Side-chain changes in a minibinder against the methyltransferase RlmH

The target is an archaeal 23S rRNA (pseudouridine(1915)-N(3))-methyltransferase, RlmH: MMIRIFAIGKVRQSFVRSGMDEYLKRLTKYAKVEYKEVNSFGKLKGFVIALDENGKNFTSEKFASFIKKNTMDNKDVTFVIGEAEGLPKDVVKNADAVISLSSMTFPTQLVRLVFLEQLYRAFTIVKGEKYHK

The starting design is a 73-residue minibinder: QELSEEDKAKILEQAREYFRREYPDADLSDFTFSIAPFRENGRRYYVLLIRDKDGFLVAVLPVFRDFSLAEFQ

In silico complex, binder last:
């Protein structure tokens, strides 16, 4: 099981990077994880999920069900996260699914931390595990 | 613009309400609530962070301009 997370732009706030590293490490319990900050997206592999403000919004339970289905049906899942201007339209159109963290606009670096937190939460729900010890 | 003590209190009270709903069996005194400033494109933002006693991050809640919290169910 492989999860790739490709985001446009660099995270420069130390507390954001630290929080992201916490969740990336926790996610390795559930999957092989690759995170990269890129300038543009090349050819995307696997089941592609785009984060876009116009995408489907979920409760944590519904998001966990979405993650369970797509990680059970697919060996490789790739999440793509854009910058302030969003993702290129062709990337969104070609994605296998399009989701939103919220109908609200967040700073681009914070979107990544929030996403990783929500993804970890989804896996804890799927596995019936406690979020914290 | 730094947060006033009044604005901090508003954010923290909402965080405590969120905590009680999310972790109803947990003791609030075992957790640390902090408000982290964040700057992007010349604008200041805030995020509410909750950590357990081991420093494990258990909540990340963006703060809106009216100082309400972004809650995820």

The site spans target helices carrying Phe15, Glu22, Tyr23, Arg26 and the stretch from Thr108 to Arg121, along with target loops around Ser60, Phe106, Pro107 and the tail from Tyr131 to Lys133. All structures here are computed models of the two proteins together, and all outcomes are predictions drawn from them rather than measurements.

Each variant is made from the running best, initially the starting design, and compared with it. Changes are kept only where stated. Target residues are always identified as such, and all others belong to the binder.

1. Q: What does Glu40→Gln + Ala59→Leu + Phe72→Thr do? A: Predicted binding is much weaker. Gln40 still rests on target Pro107 but loses the glutamate's hydrogen bonds to target Thr108 and Gln109. Thr72 makes a backbone hydrogen bond to target Ser60 but gives up the ring's packing against target Val114 and Gln118, while Leu59 only grazes the surface. Either loss could account for the drop.

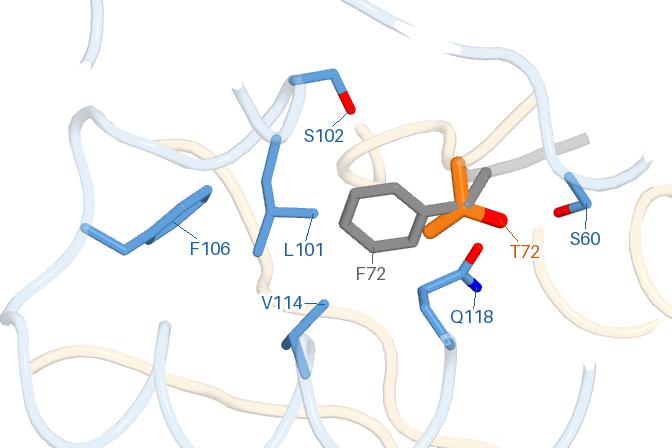
Phe72→Thr is shown near target Ser60, Val114 and Gln118, with the old side chain gray, the new one orange and target residues blue. Throughout, dashed lines are the polar contacts of just the one model drawn; the text counts only contacts that most of the models share.

2. Q: How does Ala36→Gln fare? A: It is predicted to boost binding, and it is carried forward. This position on the first strand lies against target Phe15 both before and after. The longer glutamine may cover the aromatic ring more fully, though no new contact partner appears to explain the gain.

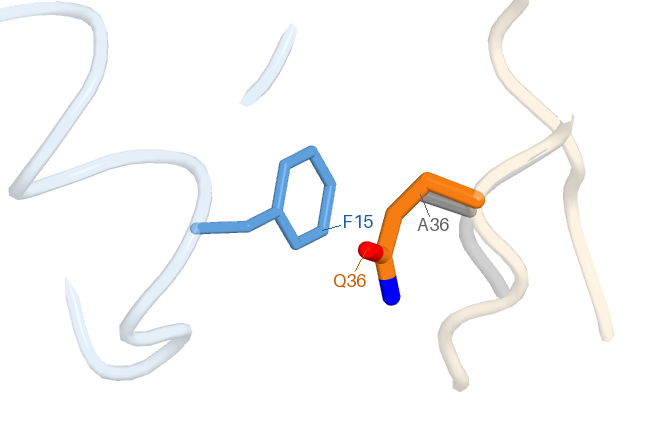
Ala36→Gln is shown beside target Phe15.

3. Q: What follows from Tyr23→Arg + Tyr45→His + Ala70→Leu? A: The modelled interaction gets stronger, and all three changes join Gln36 in the running best. In its loop, Leu70 reaches target Ser102 as well as Phe106. Arg23 keeps target Tyr131 but leaves target His132, and His45 stays on target Pro107. Elsewhere, the Arg39 backbone gains a hydrogen bond to target Gln109, and Glu40 settles against target Thr108. Fuller packing by leucine is a plausible contributor, but no single change can be credited.

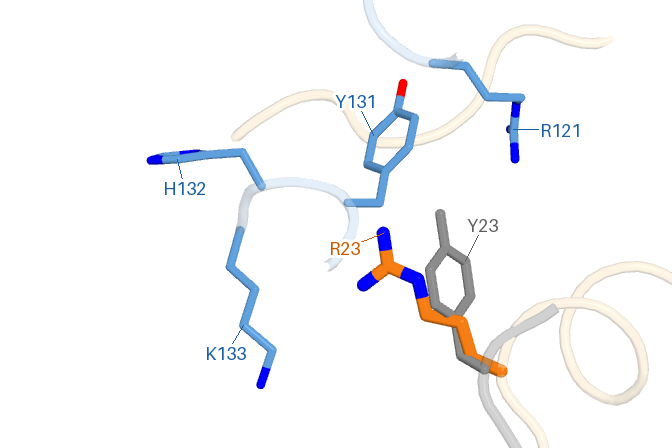
Tyr23→Arg appears with target Arg121, Tyr131 and His132.

4. Q: What happens with Glu22→Leu + Phe56→Glu + Ala59→Ser? A: The calculation strongly disfavors it. Leu22, on the binder's helix, cannot keep the salt bridge to target Arg121. Glu56 forms a new one with target Arg26 but gives up packing on target His132, and Ser59 remains marginal. The new charge pair apparently cannot make up for what is removed.

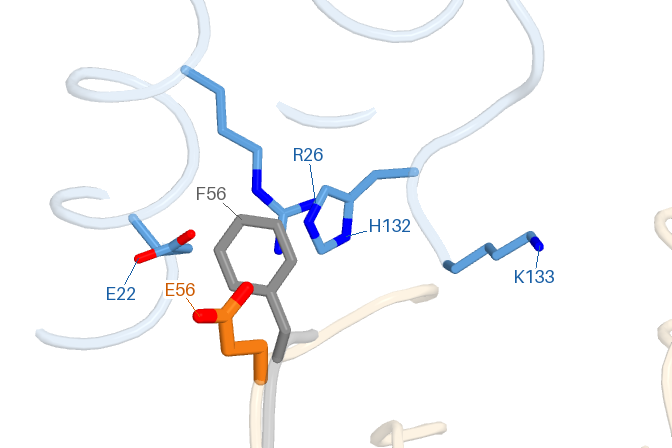
Phe56→Glu is drawn with target Arg26 and His132.

5. Q: What is the effect of Ile11→Val + Lys53→Pro + Phe56→Arg? A: By the model, this variant is far less likely to bind. Loop position 56 trades its contact with target His132 for a positive charge close to target Arg26, which probably repels it. Positions 11 and 53 have no lasting contact with the target in either form, although changing them could affect the binder's fold.

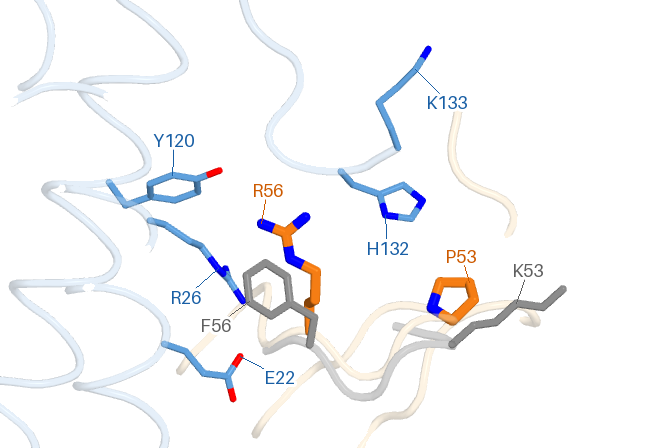
Phe56→Arg and Lys53→Pro are shown with target Arg26, His132 and Lys133.

6. Q: How does Arg23→Val + Leu57→Tyr + Phe72→Arg compare? A: It is predicted to diminish binding greatly. Tyr57 reaches the backbone of target Phe15, but its own backbone no longer bonds to target Glu22 and Tyr23. Arg72 leaves target Val114 and Gln118 for a salt bridge with target Glu117, and Val23 shifts from target Tyr131 to target His132. The new contacts seem a poor exchange for the original backbone bonds and aromatic packing.

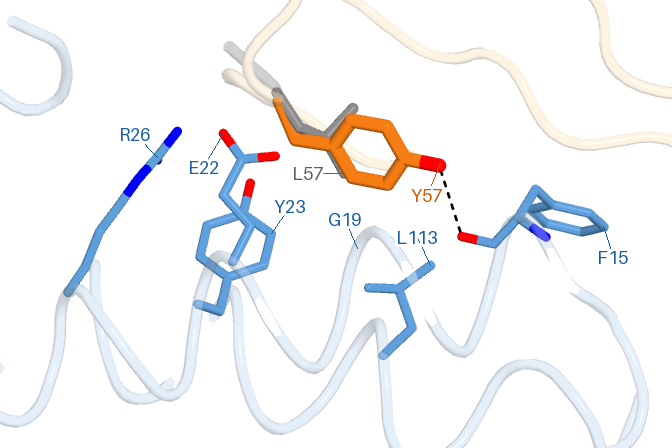
Leu57→Tyr is shown among target Phe15, Glu22, Tyr23 and Arg26.

7. Q: What comes of Phe38→Arg + Glu40→Arg + Phe64→Arg? A: Predicted binding is far weaker, and the model cannot place the binder reliably. In the running best, Phe38 covers target Phe15, Pro107 and Leu110, Glu40 bonds to target Thr108 and Gln109, and Phe64 touches target Met104. Long, positive side chains probably suit these roles poorly, but there are no trustworthy new contacts to examine.

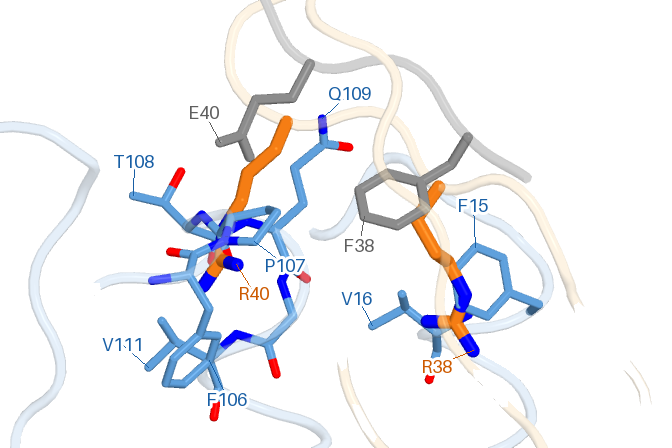
Glu40→Arg and Phe38→Arg are overlaid on the earlier design's pose, near target Phe15, Pro107, Thr108 and Gln109.

8. Q: What does Arg39→Pro do? A: Predicted binding is essentially unchanged, so Arg39 stays. This first-strand position bonds to target Gln109 through its backbone, and proline preserves that bond. The arginine side chain therefore seems to add little to the interface.

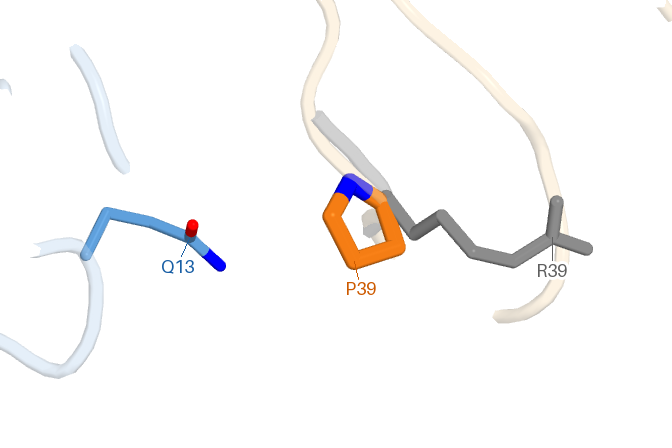
Arg39→Pro appears beside target Gln13.

9. Q: How does the model judge Tyr18→Asp + Arg23→Leu + Leu57→Gln? A: The modelled interaction gets much weaker. Gln57 keeps backbone bonds to target Glu22 and Arg26 but loses both the bond and the packing with target Tyr23. Leu23 only brushes target Tyr131, and Asp18 loses a faint contact with target Arg121. Leu70 and Phe72 also slip off target Phe106 and Val114, suggesting that the interface loosens beyond the changed positions.

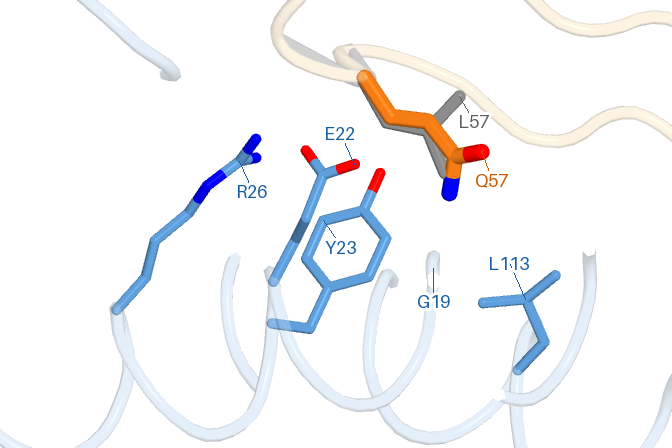
Leu57→Gln is drawn with target Glu22, Tyr23 and Arg26.

10. Q: What about Glu40→Phe? A: This single change is heavily disfavored by the calculation. The ring lies against target Pro107 and Gln109, but it cannot reproduce the hydrogen bonds to the target's Thr108 side chain and Thr108 and Gln109 backbone. The neighboring Arg39 loses its backbone bond too. Target Thr108 and Gln109 begin a helix, where exposed backbone NH groups typically welcome a carboxylate, which likely explains the preference.

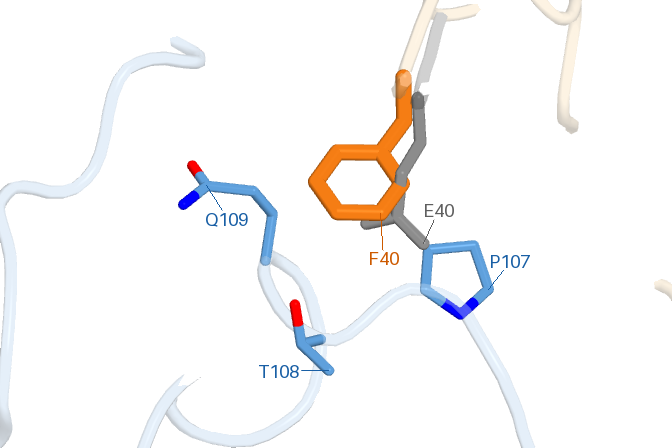
Glu40→Phe is shown against target Pro107, Thr108 and Gln109.

11. Q: Where does His45→Met + Leu49→Ile + Leu57→Gln lead? A: The model makes this variant much less likely to bind. On the second strand, Met45 adds contact with target Leu110, and Ile49 sits more firmly on target Phe15. Gln57, however, bonds to the backbone of target Phe15 while losing its own backbone bonds to target Glu22 and Arg26 and its packing on target Tyr23. Disturbing this loop may outweigh the extra nonpolar contact, though Arg39 and Glu40 also lose contacts.

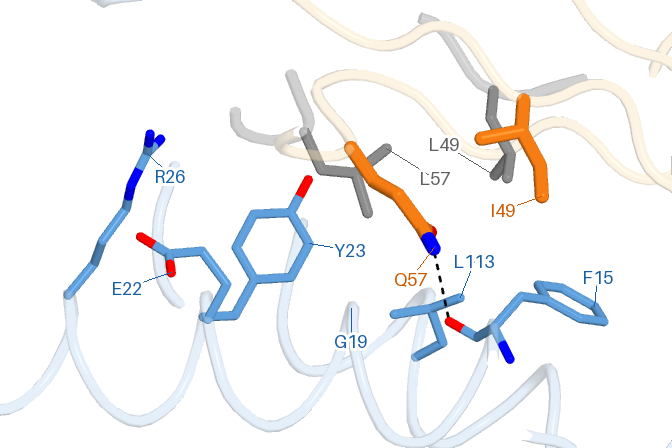
Leu57→Gln and Leu49→Ile appear with target Phe15, Gly19, Glu22, Tyr23 and Arg26.

12. Q: What is the result of Leu57→His? A: Predicted binding is weaker. Histidine retains the backbone bonds to target Glu22, Tyr23 and Arg26, still lies against target Tyr23, and even adds a hydrogen bond and packing with target Glu22. The contacts alone do not explain the decline. One possibility is that partly burying a polar ring costs more than its new bond returns.

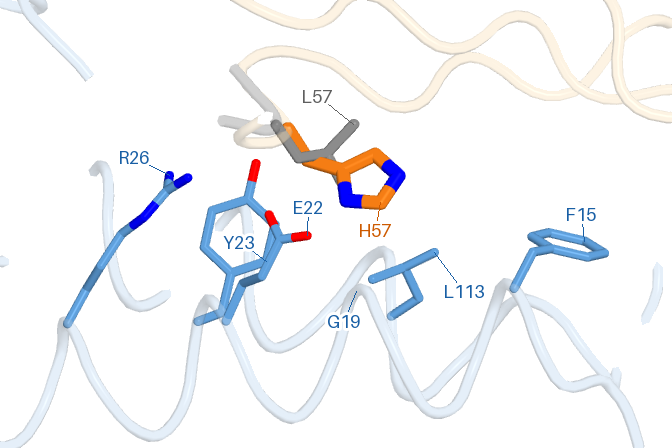
Leu57→His is shown among target Glu22, Tyr23, Arg26 and Leu113.

13. Q: How does Phe72→His fare? A: It is predicted to diminish binding. His72 hydrogen-bonds to target Glu117 and Gln118 but no longer covers target Val114. Farther away, Glu40 loses its bond to the side chain of target Thr108, and Arg39 its bond to target Gln109. A nonpolar ring over the valine appears more useful here than added polar contacts.

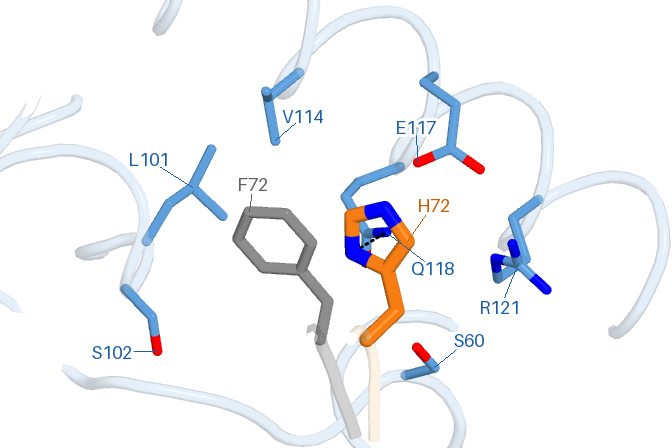
Phe72→His is drawn with target Val114, Glu117 and Gln118.

14. Q: What happens with Gln36→Met + Glu40→Thr + Leu49→Phe? A: The modelled interaction gets far weaker, and the binder sits in a different pose. Met36 now meets target Lys133 instead of Phe15, Thr40 lies by target Ser18 and Asp21, and Phe49 meets target Tyr23 and Glu117. Losing the glutamate's hydrogen bonds may release the first strand, and added bulk at position 49 may encourage the move, but their effects cannot be separated.

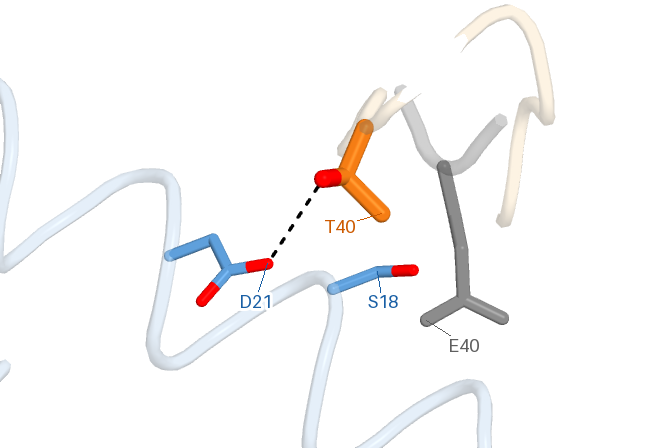
Glu40→Thr is shown near target Ser18 and Asp21, with the old binder overlaid on the new pose.

15. Q: What does Glu22→Asp + Phe38→Leu + Asp52→Leu do? A: The calculation disfavors it. Asp22 preserves the salt bridge to target Arg121, although Arg23 now comes close to that same positive charge. Leu38 keeps target Phe15 and Leu110 but exchanges target Pro107 for Gln13, and position 52 moves from target Lys133 to His132. Reduced cover of the proline and repulsion between the arginines are both plausible costs.

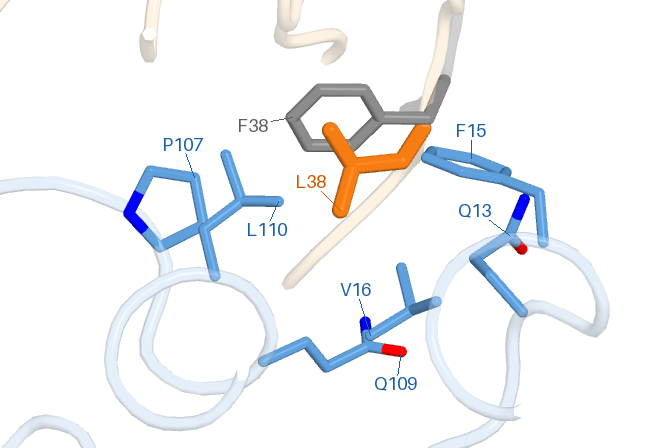
Phe38→Leu appears with target Gln13, Phe15, Pro107 and Leu110.

16. Q: How does Glu40→Ala compare? A: The variant is less likely to bind, by the model. Alanine still touches target Pro107, but the hydrogen bonds to target Thr108 and Gln109 disappear, including the one from the Arg39 backbone. The penalty is smaller than with phenylalanine, suggesting that losing these bonds is costly and that a bulky replacement adds a further cost.

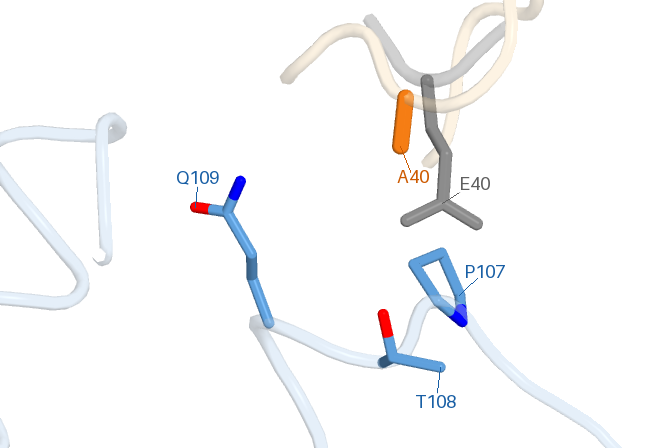
Glu40→Ala is drawn beside target Pro107, Thr108 and Gln109.

17. Q: What follows from Arg23→Met + Phe38→Asn + Val58→Trp? A: Predicted binding is much weaker, and no dependable arrangement of the complex emerges. Asn38 puts a small polar group where a ring covered target Phe15, Pro107 and Leu110. The other changes replace two residues that rested on target Tyr131. Lost nonpolar packing or crowding by tryptophan could be responsible, but both remain conjecture.

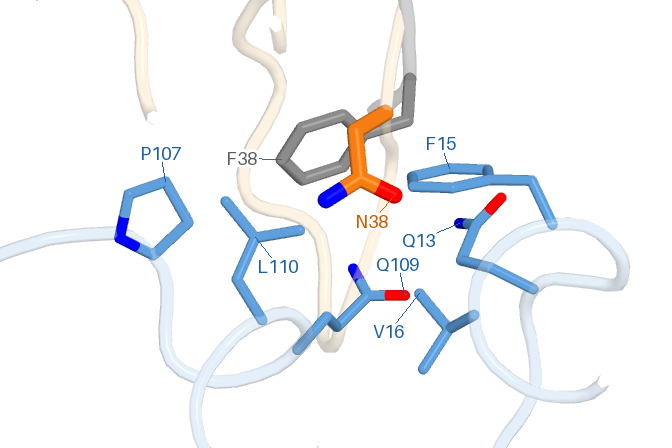
Phe38→Asn is overlaid on the earlier design's pose, near target Phe15, Pro107 and Leu110.

18. Q: What is the effect of Arg51→His? A: The modelled interaction holds about level, and the running best keeps Arg51. Histidine gives up the salt bridge from the second strand to target Glu22 and makes no lasting contact in its place. That bridge seems to contribute little, as is common for charge pairs exposed to water.

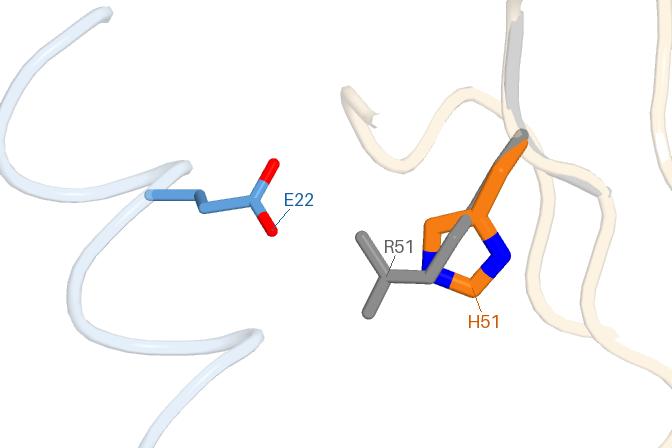
Arg51→His is shown with target Glu22.

19. Q: What comes of Val58→Lys + Pro62→Phe + Phe64→Met? A: It is predicted to diminish binding sharply. On the third strand, Lys58 keeps the backbone bond to target Tyr131 and reaches the backbone of target Lys133, but stops packing against the tyrosine. Phe62 retains target Phe106 and Leu110 while exchanging target Val114 for Pro107, and Met64 stays on target Met104. The compact valine and proline may simply fit this surface better, though neither is tested alone.

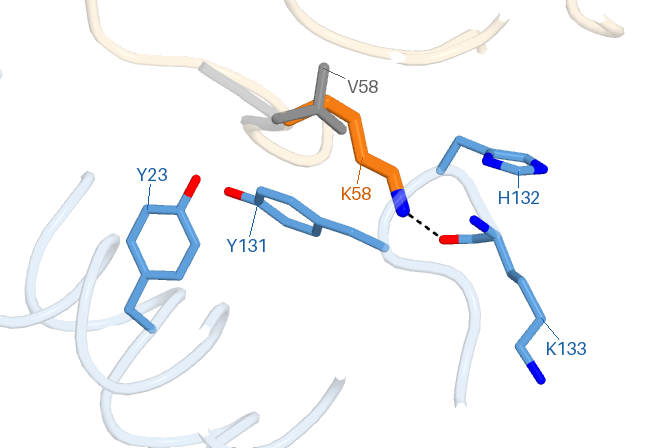
Val58→Lys appears with target Tyr131, His132 and Lys133.

The best design overall is variant 3, which carries Tyr23→Arg + Ala36→Gln + Tyr45→His + Ala70→Leu and has much stronger predicted binding than the start. Its complex is modelled with confidence.

Its sequence is: QELSEEDKAKILEQAREYFRRERPDADLSDFTFSIQPFRENGRRHYVLLIRDKDGFLVAVLPVFRDFSLLEFQ

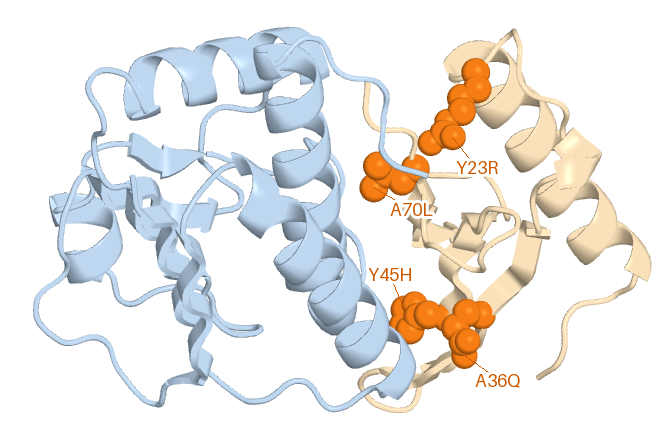
The whole final complex is shown with the target pale blue, the binder pale orange and the side chains that differ from the start as orange spheres.

The predictions favor a binder that covers the target's nonpolar surface and holds that cover in place with hydrogen bonds involving backbone groups. Single changes support glutamate at position 40 for the helix start at target Thr108 and Gln109, leucine at 57 against target Tyr23, phenylalanine at 72 over target Val114, and glutamine rather than alanine at 36 beside target Phe15.

Evidence from combined changes is less direct. It favors an aromatic ring at 38 across target Phe15, Pro107 and Leu110, another at 56 by target His132, compact nonpolar residues at 58 and 62, and an acid at 22 facing target Arg121. Arg23, His45 and Leu70 are favored as a group, while positions 39 and 51 each tolerate the one replacement tried.

The calculations argue against removing the carboxylate at 40, placing a positive charge at 56 next to target Arg26, or putting polar side chains at 38, 57 and 72. On this target, variants that gain a hydrogen bond or salt bridge at the expense of nonpolar packing are repeatedly predicted to bind more weakly.